The target is an RNA-binding S4 domain-containing protein from Bacteroidota.

Target sequence: MEFQLNGQEYIQLNDLLKVLSLVGTGGEAKIRILEGEVFLNGEVCQVIRKKLREGDVVQLGEMEILISA

Starting nanobody, numbered sequentially along the chain: QGQLVESGGGLVQPGGSLRLSCADAGDSSNLLLMAWYRQAPGKERELVARIFQLGLIQYADFVKGRFTISRDNAKSTLYLQMNSLKPEDTAMYYCARVDRNRRIRGSIEYWGQGTRVTVSA

Modelled complex:
């Protein structure tokens, strides 16, 4: 799966999960991030508002999301 | 847990090609990604290419279409096809693997011993 920034400099991790409907609410996004369910570039990421830029890969469950320009 | 054994390095002239292999005997149930890194003398280890569990691929900017990463799941082998080699590509090349580590809510890296690539004029 690919998420295009479309001219934005970045997207925050919590917003990415909401936009892709991987969570229902911002509170749910926060919980899953803090529980260590989300990986960024192969490492667990627990920073809720982590800025994601072109080339970053987010993994959650069976999903791999490439951040693209 | 995972033992990684690289092979295929050697001496080659500029413009030549090499194919690196990495045998991975590890269990793939928690695999996040596999990667090639390189380290030239006096420099820090740097990413060359990586392939994620479901097949997403990323290359370092310096690759510029010259290298191709691939994985043969039936043979449990990671490859790096290196074409149009330059003296600047001279380095030790390392295979790496990253798995989920559910016990500590993190990831764990496994590294091979490396294979040397020398590109000399």
């Amino acid at each position: 799966m690919e998420f295009q920034l479309n001219g934005q400099e970045y997207i925050q991790l919590n917003d990415l999960l909401k936009v892709l409907s991987l969570v229902g609410t911002g509170g749910e996004a926060k919980i899953r991030i803090l529980e260590g369910e989300v990986f960024l570039n192969g490492e667990v990421c627990q920073v809720i508002r982590k800025k994601l830029r072109e080339g970053d890969v987010v993994q959650l469950g069976e999903m791999e999301i490439l951040i693209s320009a | 847990q995972g033992q990684l054994v690289e092979s295929g390095g050697g001496l080659v002239q500029p413009g030549g090609s090499l194919r690196l292999s990495c045998a991975d005997a590890g269990d793939s149930s928690n695999l996040l990604l596999m990667a090639w890194y390189r380290q030239a003398p006096g420099k820090e280890r740097e990413l060359v290419a990586r392939i994620f569990q479901l097949g997403l691929i990323q290359y370092a900017d310096f690759v510029k279409g010259r290298f191709t990463i691939s994985r043969d799941n039936a043979k449990s082998t990671l490859y790096l096809q290196m074409n149009s080699l330059k003296p600047e590509d001279t380095a030790m090349y390392y295979c790496a693997r990253v798995d989920r580590n559910r016990r500590i809510r993190g990831s764990i890296e496994y590294w091979g011993q490396g294979t040397r690539v020398t590109v000399s004029a």

All structures and binding effects described here are computed, not measured.

The first variant makes three changes to the starting nanobody, its parent: L56I in CDR2, and R100P and S107T in CDR3. L56 lies against target E64, R100 touches target F39 and hydrogen-bonds to the target G61 backbone, and S107 bonds to the target G42 backbone. The combination is predicted to destabilize the complex, and no reliable binding pose emerges. Proline may distort CDR3, but the three effects cannot be separated.

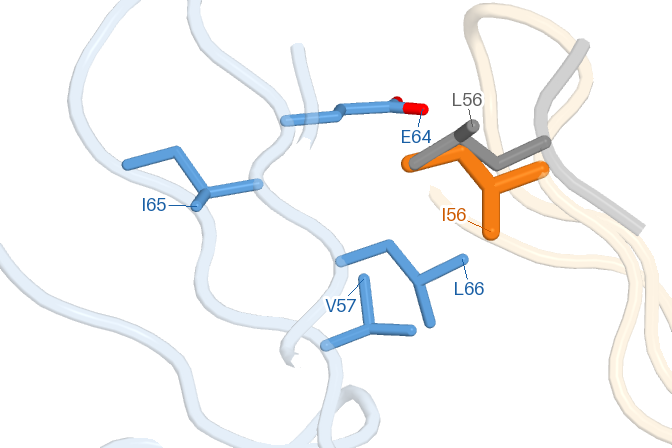
L56I beside target V57, E64 and L66, with the old side chain gray, the new one orange and target residues blue. These views use one predicted model apiece and draw its polar contacts as dashes; the text counts only contacts that most of the models share.

G55Y puts a tyrosine in CDR2, replacing a glycine that only grazes target E64. The modelled interaction gets much weaker, and the nanobody cannot be placed with confidence. Glycine allows backbone angles that other residues resist, so it may matter for loop shape.

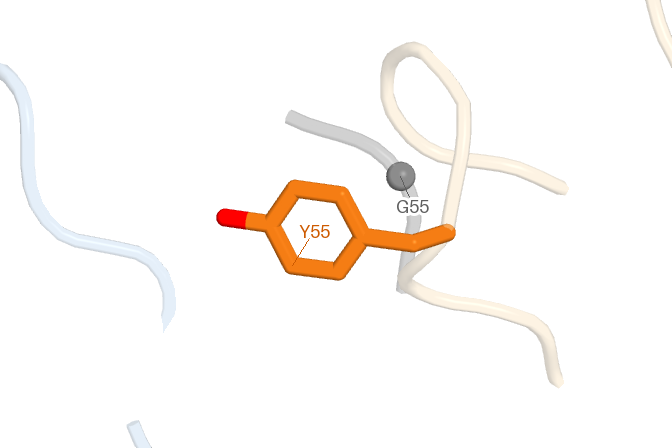
G55Y overlaid on the parent's pose, with no target residue close enough to draw.

Q53R changes a CDR2 glutamine that makes a backbone hydrogen bond with target E64. This is predicted to stabilize the complex, and the variant becomes the parent. R53 keeps that bond and adds a salt bridge to target E62, while binder L56 gains contact with target V57. Pairing a positive charge with the acidic loop residue probably explains the gain.

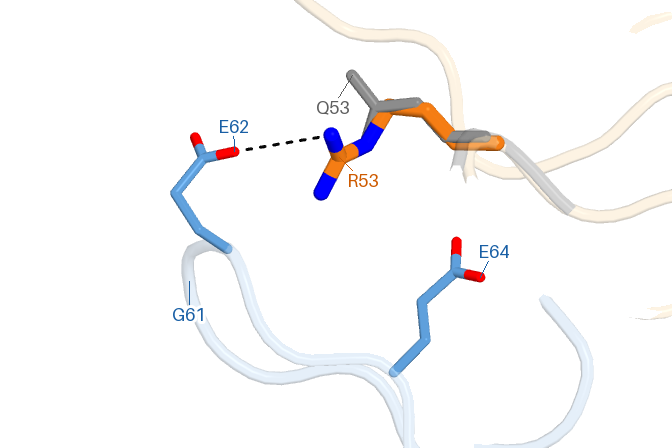
Q53R beside target G61, E62 and E64.

G55A adds just a methyl group to the binder glycine that skims target E64. The change is predicted to destabilize the complex severely, leaving no dependable pose. Since alanine and tyrosine both fare badly, the loop likely needs glycine's backbone freedom or has no room for a side chain.

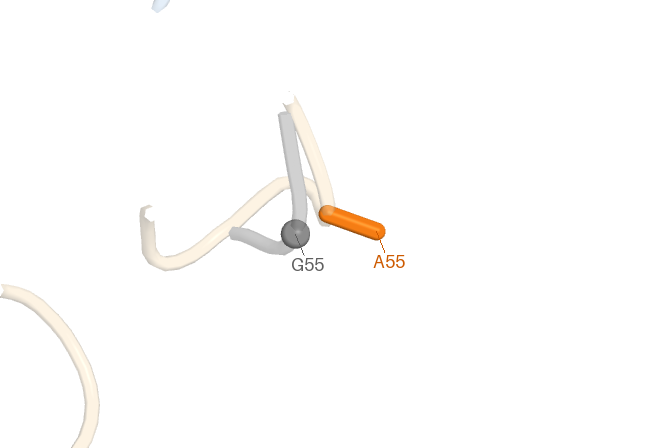
G55A overlaid on the parent's pose, with no target residue close enough to draw.

In CDR3, V98T replaces a valine that brushes target G42 with a polar residue of similar shape. The modelled interaction gets stronger, and T98 is carried forward. Its own contact remains marginal, but binder F52 now meets target E64, and binder R105 meets target G36. The benefit may be indirect, through a small adjustment of the loops.

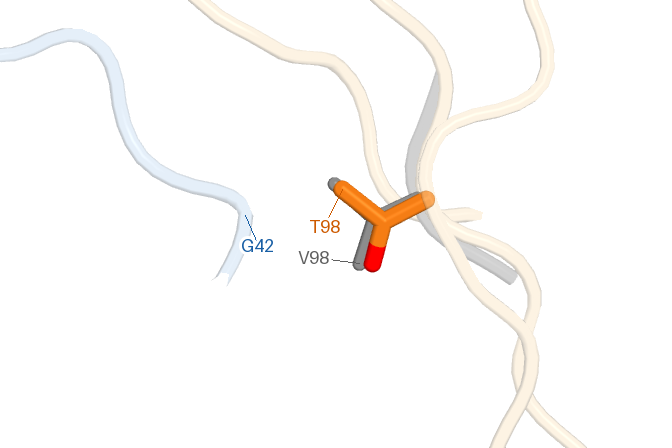
V98T beside target G42.

R53W swaps in tryptophan for the arginine that pairs with target E62 and makes a backbone bond with target E64. A large destabilization is predicted. The backbone bond survives, but the salt bridge disappears and nearby contacts rearrange, with binder F52 moving from target E64 to Q59. Together with Q53R, this suggests that the position rewards positive charge rather than bulk.

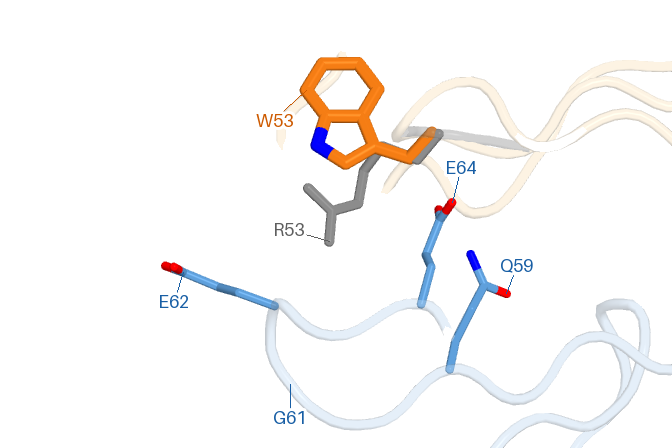
R53W beside target Q59, E62 and E64.

R100L alters a CDR3 arginine resting on target F39. The modelled interaction weakens. Leucine still touches that ring, but binder L32 loses its packing against target G42 and Q59, and new contacts from binder F52 and Q58 apparently do not compensate. Arginine's long, flat-tipped side chain may cover F39 in a way that keeps its neighbours better seated.

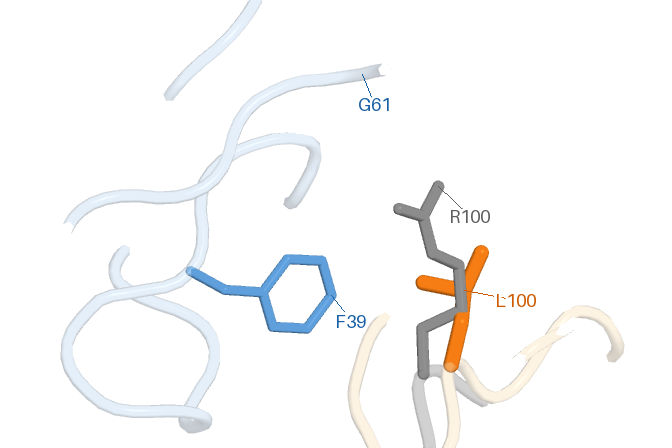
R100L beside target F39 and G61.

F52I replaces the CDR2 phenylalanine nestled among target N41, V57 and E64. This is predicted to destabilize the complex greatly, and the model finds no convincing arrangement. A shorter, branched side chain probably cannot span the surface that the flat ring covers.

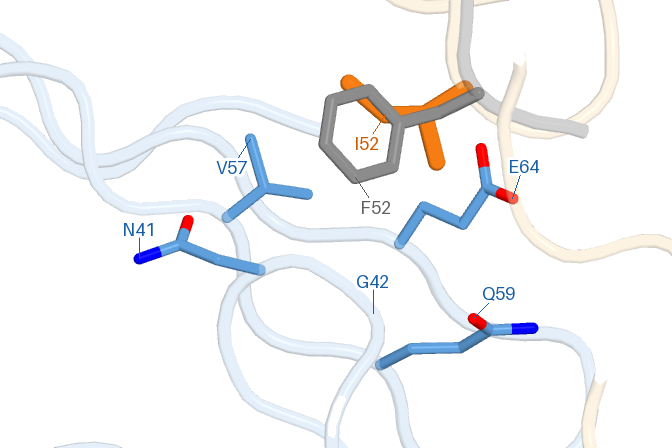
F52I beside target N41, V57, Q59 and E64.

L32I changes a CDR1 leucine that touches target F39, G42 and Q59 and makes a backbone hydrogen bond with the last of these. The modelled interaction gets weaker. Isoleucine keeps the bond but no longer packs against Q59, and binder R105 and S107 lose their hydrogen bonds to the target backbone. The two side chains are isomers, so the likely issue is shape: isoleucine branches closer to the backbone.

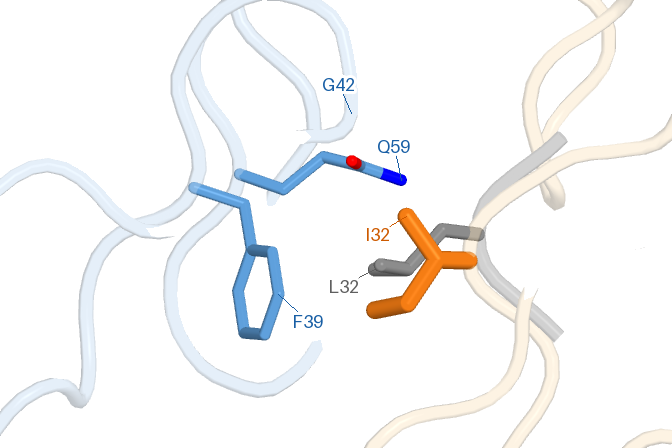
L32I beside target F39, G42 and Q59.

L32V puts a smaller residue in place of the same leucine, against target F39, G42 and Q59. It too is predicted to destabilize the complex. Packing with Q59 is again lost, as is the bond from binder S107 to target G42. Both variants suggest that leucine's reach lets it cover all three target residues at once.

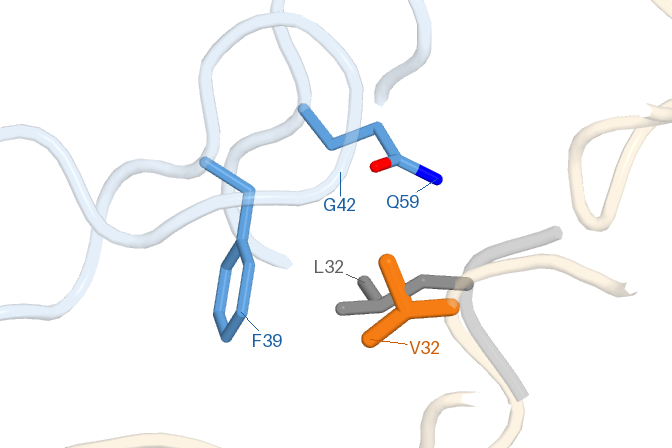
L32V beside target F39, G42 and Q59.

The next variant combines L33H, F52L and T98R. Binder L33 grazes target N41 and G42, T98 also skims G42, and F52 sits against target N41, V57 and E64. The modelled interaction becomes far weaker, with no trustworthy pose. Losing the ring is a plausible cause, given F52I, though histidine and arginine could also crowd the target loop.

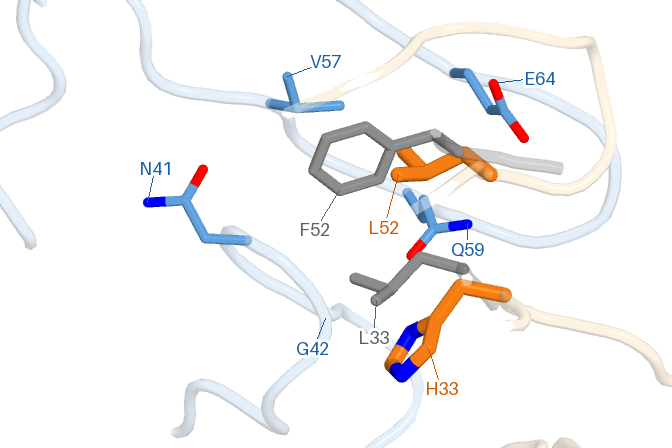
F52L and L33H beside target N41, G42, V57 and E64.

R50G removes a CDR2 side chain that makes only glancing contact with target N41. The change is predicted to destabilize the complex sharply. Glycine has no consistent target contact, binder L32 and S107 lose their contacts with target G42, and binder F52 shifts from target E64 to Q59. The arginine may brace the surrounding residues, or glycine may make this stretch too flexible.

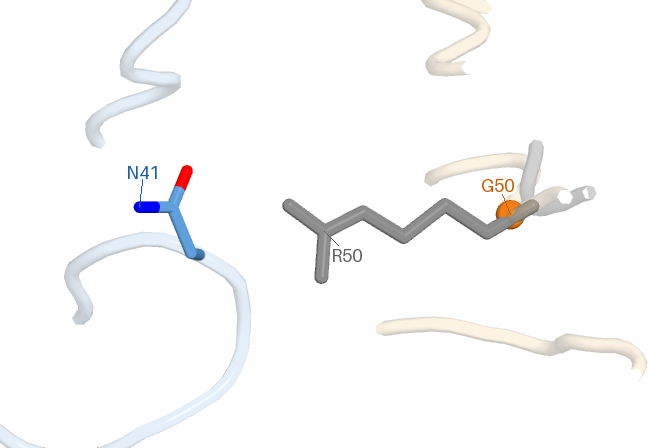
R50G beside target N41.

L32H, L56N and R105N alter all three CDRs together. L32 covers target F39, G42 and Q59; L56 lies on target V57, E64 and L66; and R105 touches target G36 while holding target E35 through a salt bridge and a hydrogen bond. The modelled interaction gets much weaker, and the pose is uncertain. Making two hydrophobic contacts polar is probably costly, although no single change can be blamed.

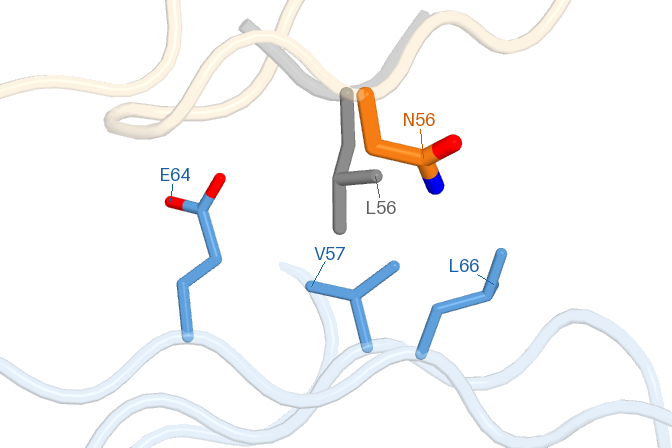
L56N overlaid on the parent's pose, beside target V57, E64 and L66.

Another variant joins F52Y, L54R and R105G. In the parent, F52 contacts target N41, V57 and E64, L54 lies against E64 and makes a backbone bond with it, and R105 engages target E35 and G36. The set is predicted to destabilize the complex heavily, and no reliable pose is found. A hydroxyl in a snug site, the lost leucine or a looser CDR3 could each contribute.

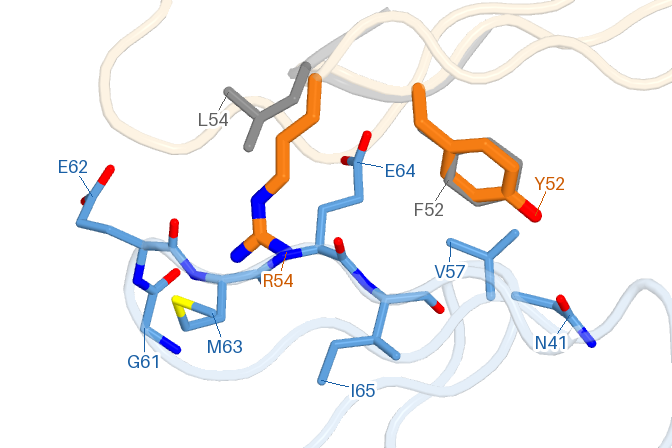
F52Y and L54R overlaid on the parent's pose, beside target N41, V57, E62 and E64.

F52W enlarges the binder ring that sits among target N41, V57 and E64. The modelled interaction weakens greatly. Tryptophan touches target N41, G42, V57 and Q59 but leaves E64, and binder L56 loses target V57. The bigger ring probably disturbs the fit of CDR2, so touching more residues need not mean fitting better.

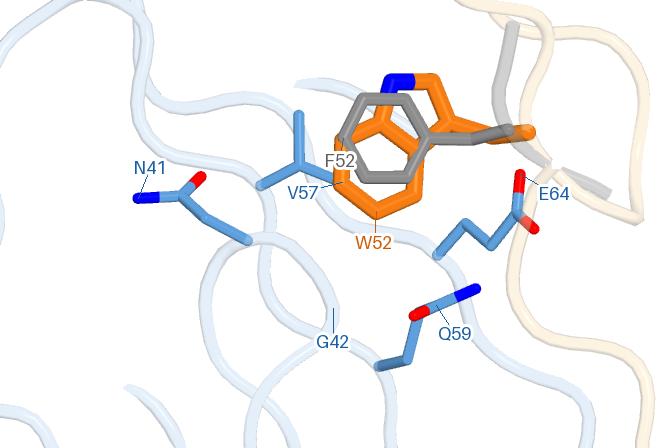
F52W beside target N41, G42, V57, Q59 and E64.

Q58Y replaces a CDR2 glutamine that hydrogen-bonds to the backbone of the target's G55. This is predicted to destabilize the complex. Tyrosine finds no lasting contact, probably because its rigid ring cannot place a polar group where the flexible glutamine does.

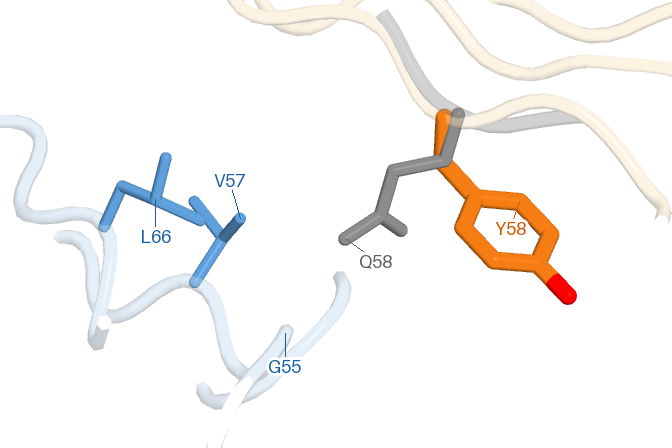
Q58Y beside target G55, V57 and L66.

L56I, R105K and S107N come next as a set. L56 rests on target V57, E64 and L66, R105 pairs with target E35 and touches G36, and S107 bonds to the target G42 backbone. The modelled interaction gets stronger, and this variant becomes the parent. I56 keeps the same packing partners and adds a backbone bond with target E64. K105 stays against target E35 and G36, without the salt bridge, and bonds to the target L34 backbone. N107 touches target E43 and bonds to the target V44 backbone. The new hydrogen bonds may outweigh those lost, but the credit belongs to the set. L56I also appears in the first variant, which suggests that its companions caused the loss there.

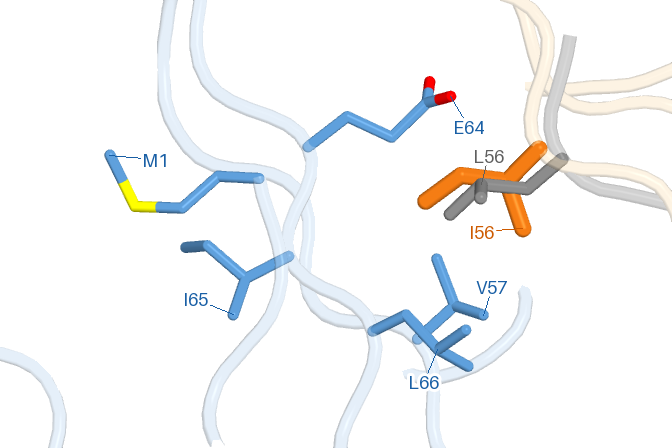
L56I beside target V57, E64, I65 and L66.

R50D, F52L and L54E all fall in CDR2. R50 brushes target N41, F52 lies among target N41, V57 and E64, and L54 both touches E64 and makes a backbone bond with it. Together they are predicted to destabilize the complex severely, with no credible pose. The added negative charge may be repelled by target E62 and E64, and earlier single changes suggest that losing R50 or F52 is costly in itself.

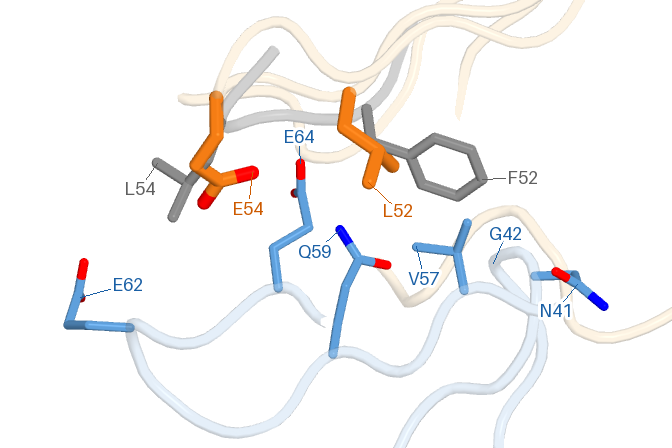
F52L and L54E overlaid on the parent's pose, beside target N41, V57, E62 and E64.

The best design overall carries Q53R, L56I, V98T, R105K and S107N, and its modelled interaction is much stronger than that of the starting nanobody.

Final sequence: QGQLVESGGGLVQPGGSLRLSCADAGDSSNLLLMAWYRQAPGKERELVARIFRLGIIQYADFVKGRFTISRDNAKSTLYLQMNSLKPEDTAMYYCARTDRNRRIKGNIEYWGQGTRVTVSA

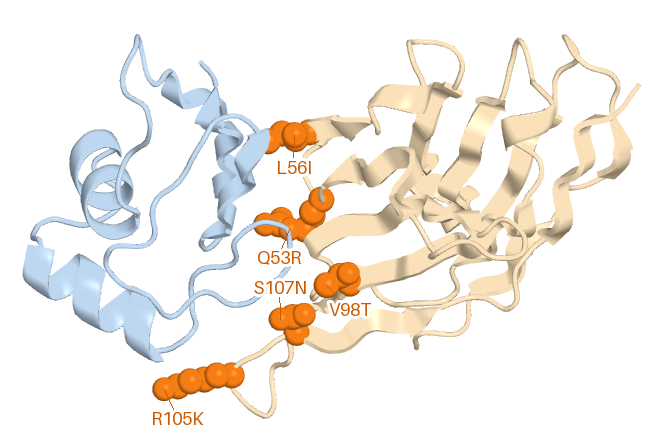
The final complex, with the target pale blue, the binder pale orange and side chains that differ from the start as orange spheres.

The predictions favor a binder whose CDR2 fits closely against the target strands bearing V57, E64 and L66. That means phenylalanine at 52, an aliphatic residue such as isoleucine at 56, and backbone hydrogen bonds from positions 53 to 56 to target E64. Arginine at 53 suits target E62, and glutamine at 58 reaches the target backbone. Binder G55 and R50 are worth keeping despite their modest contacts.

Around target F39 and G42, the models prefer leucine at binder position 32, threonine at 98 and arginine at 100. Lysine at 105 and asparagine at 107, favored as a set with I56, supply hydrogen bonds to the target backbone at L34 and V44.

The predictions argue against adding a side chain at binder position 55, shrinking or enlarging residue 52, branching next to the backbone at 32, and giving up the charge at 53. Polar replacements at 32 and 56 and acidic residues in CDR2 also look unfavorable, though that evidence comes only from combined changes.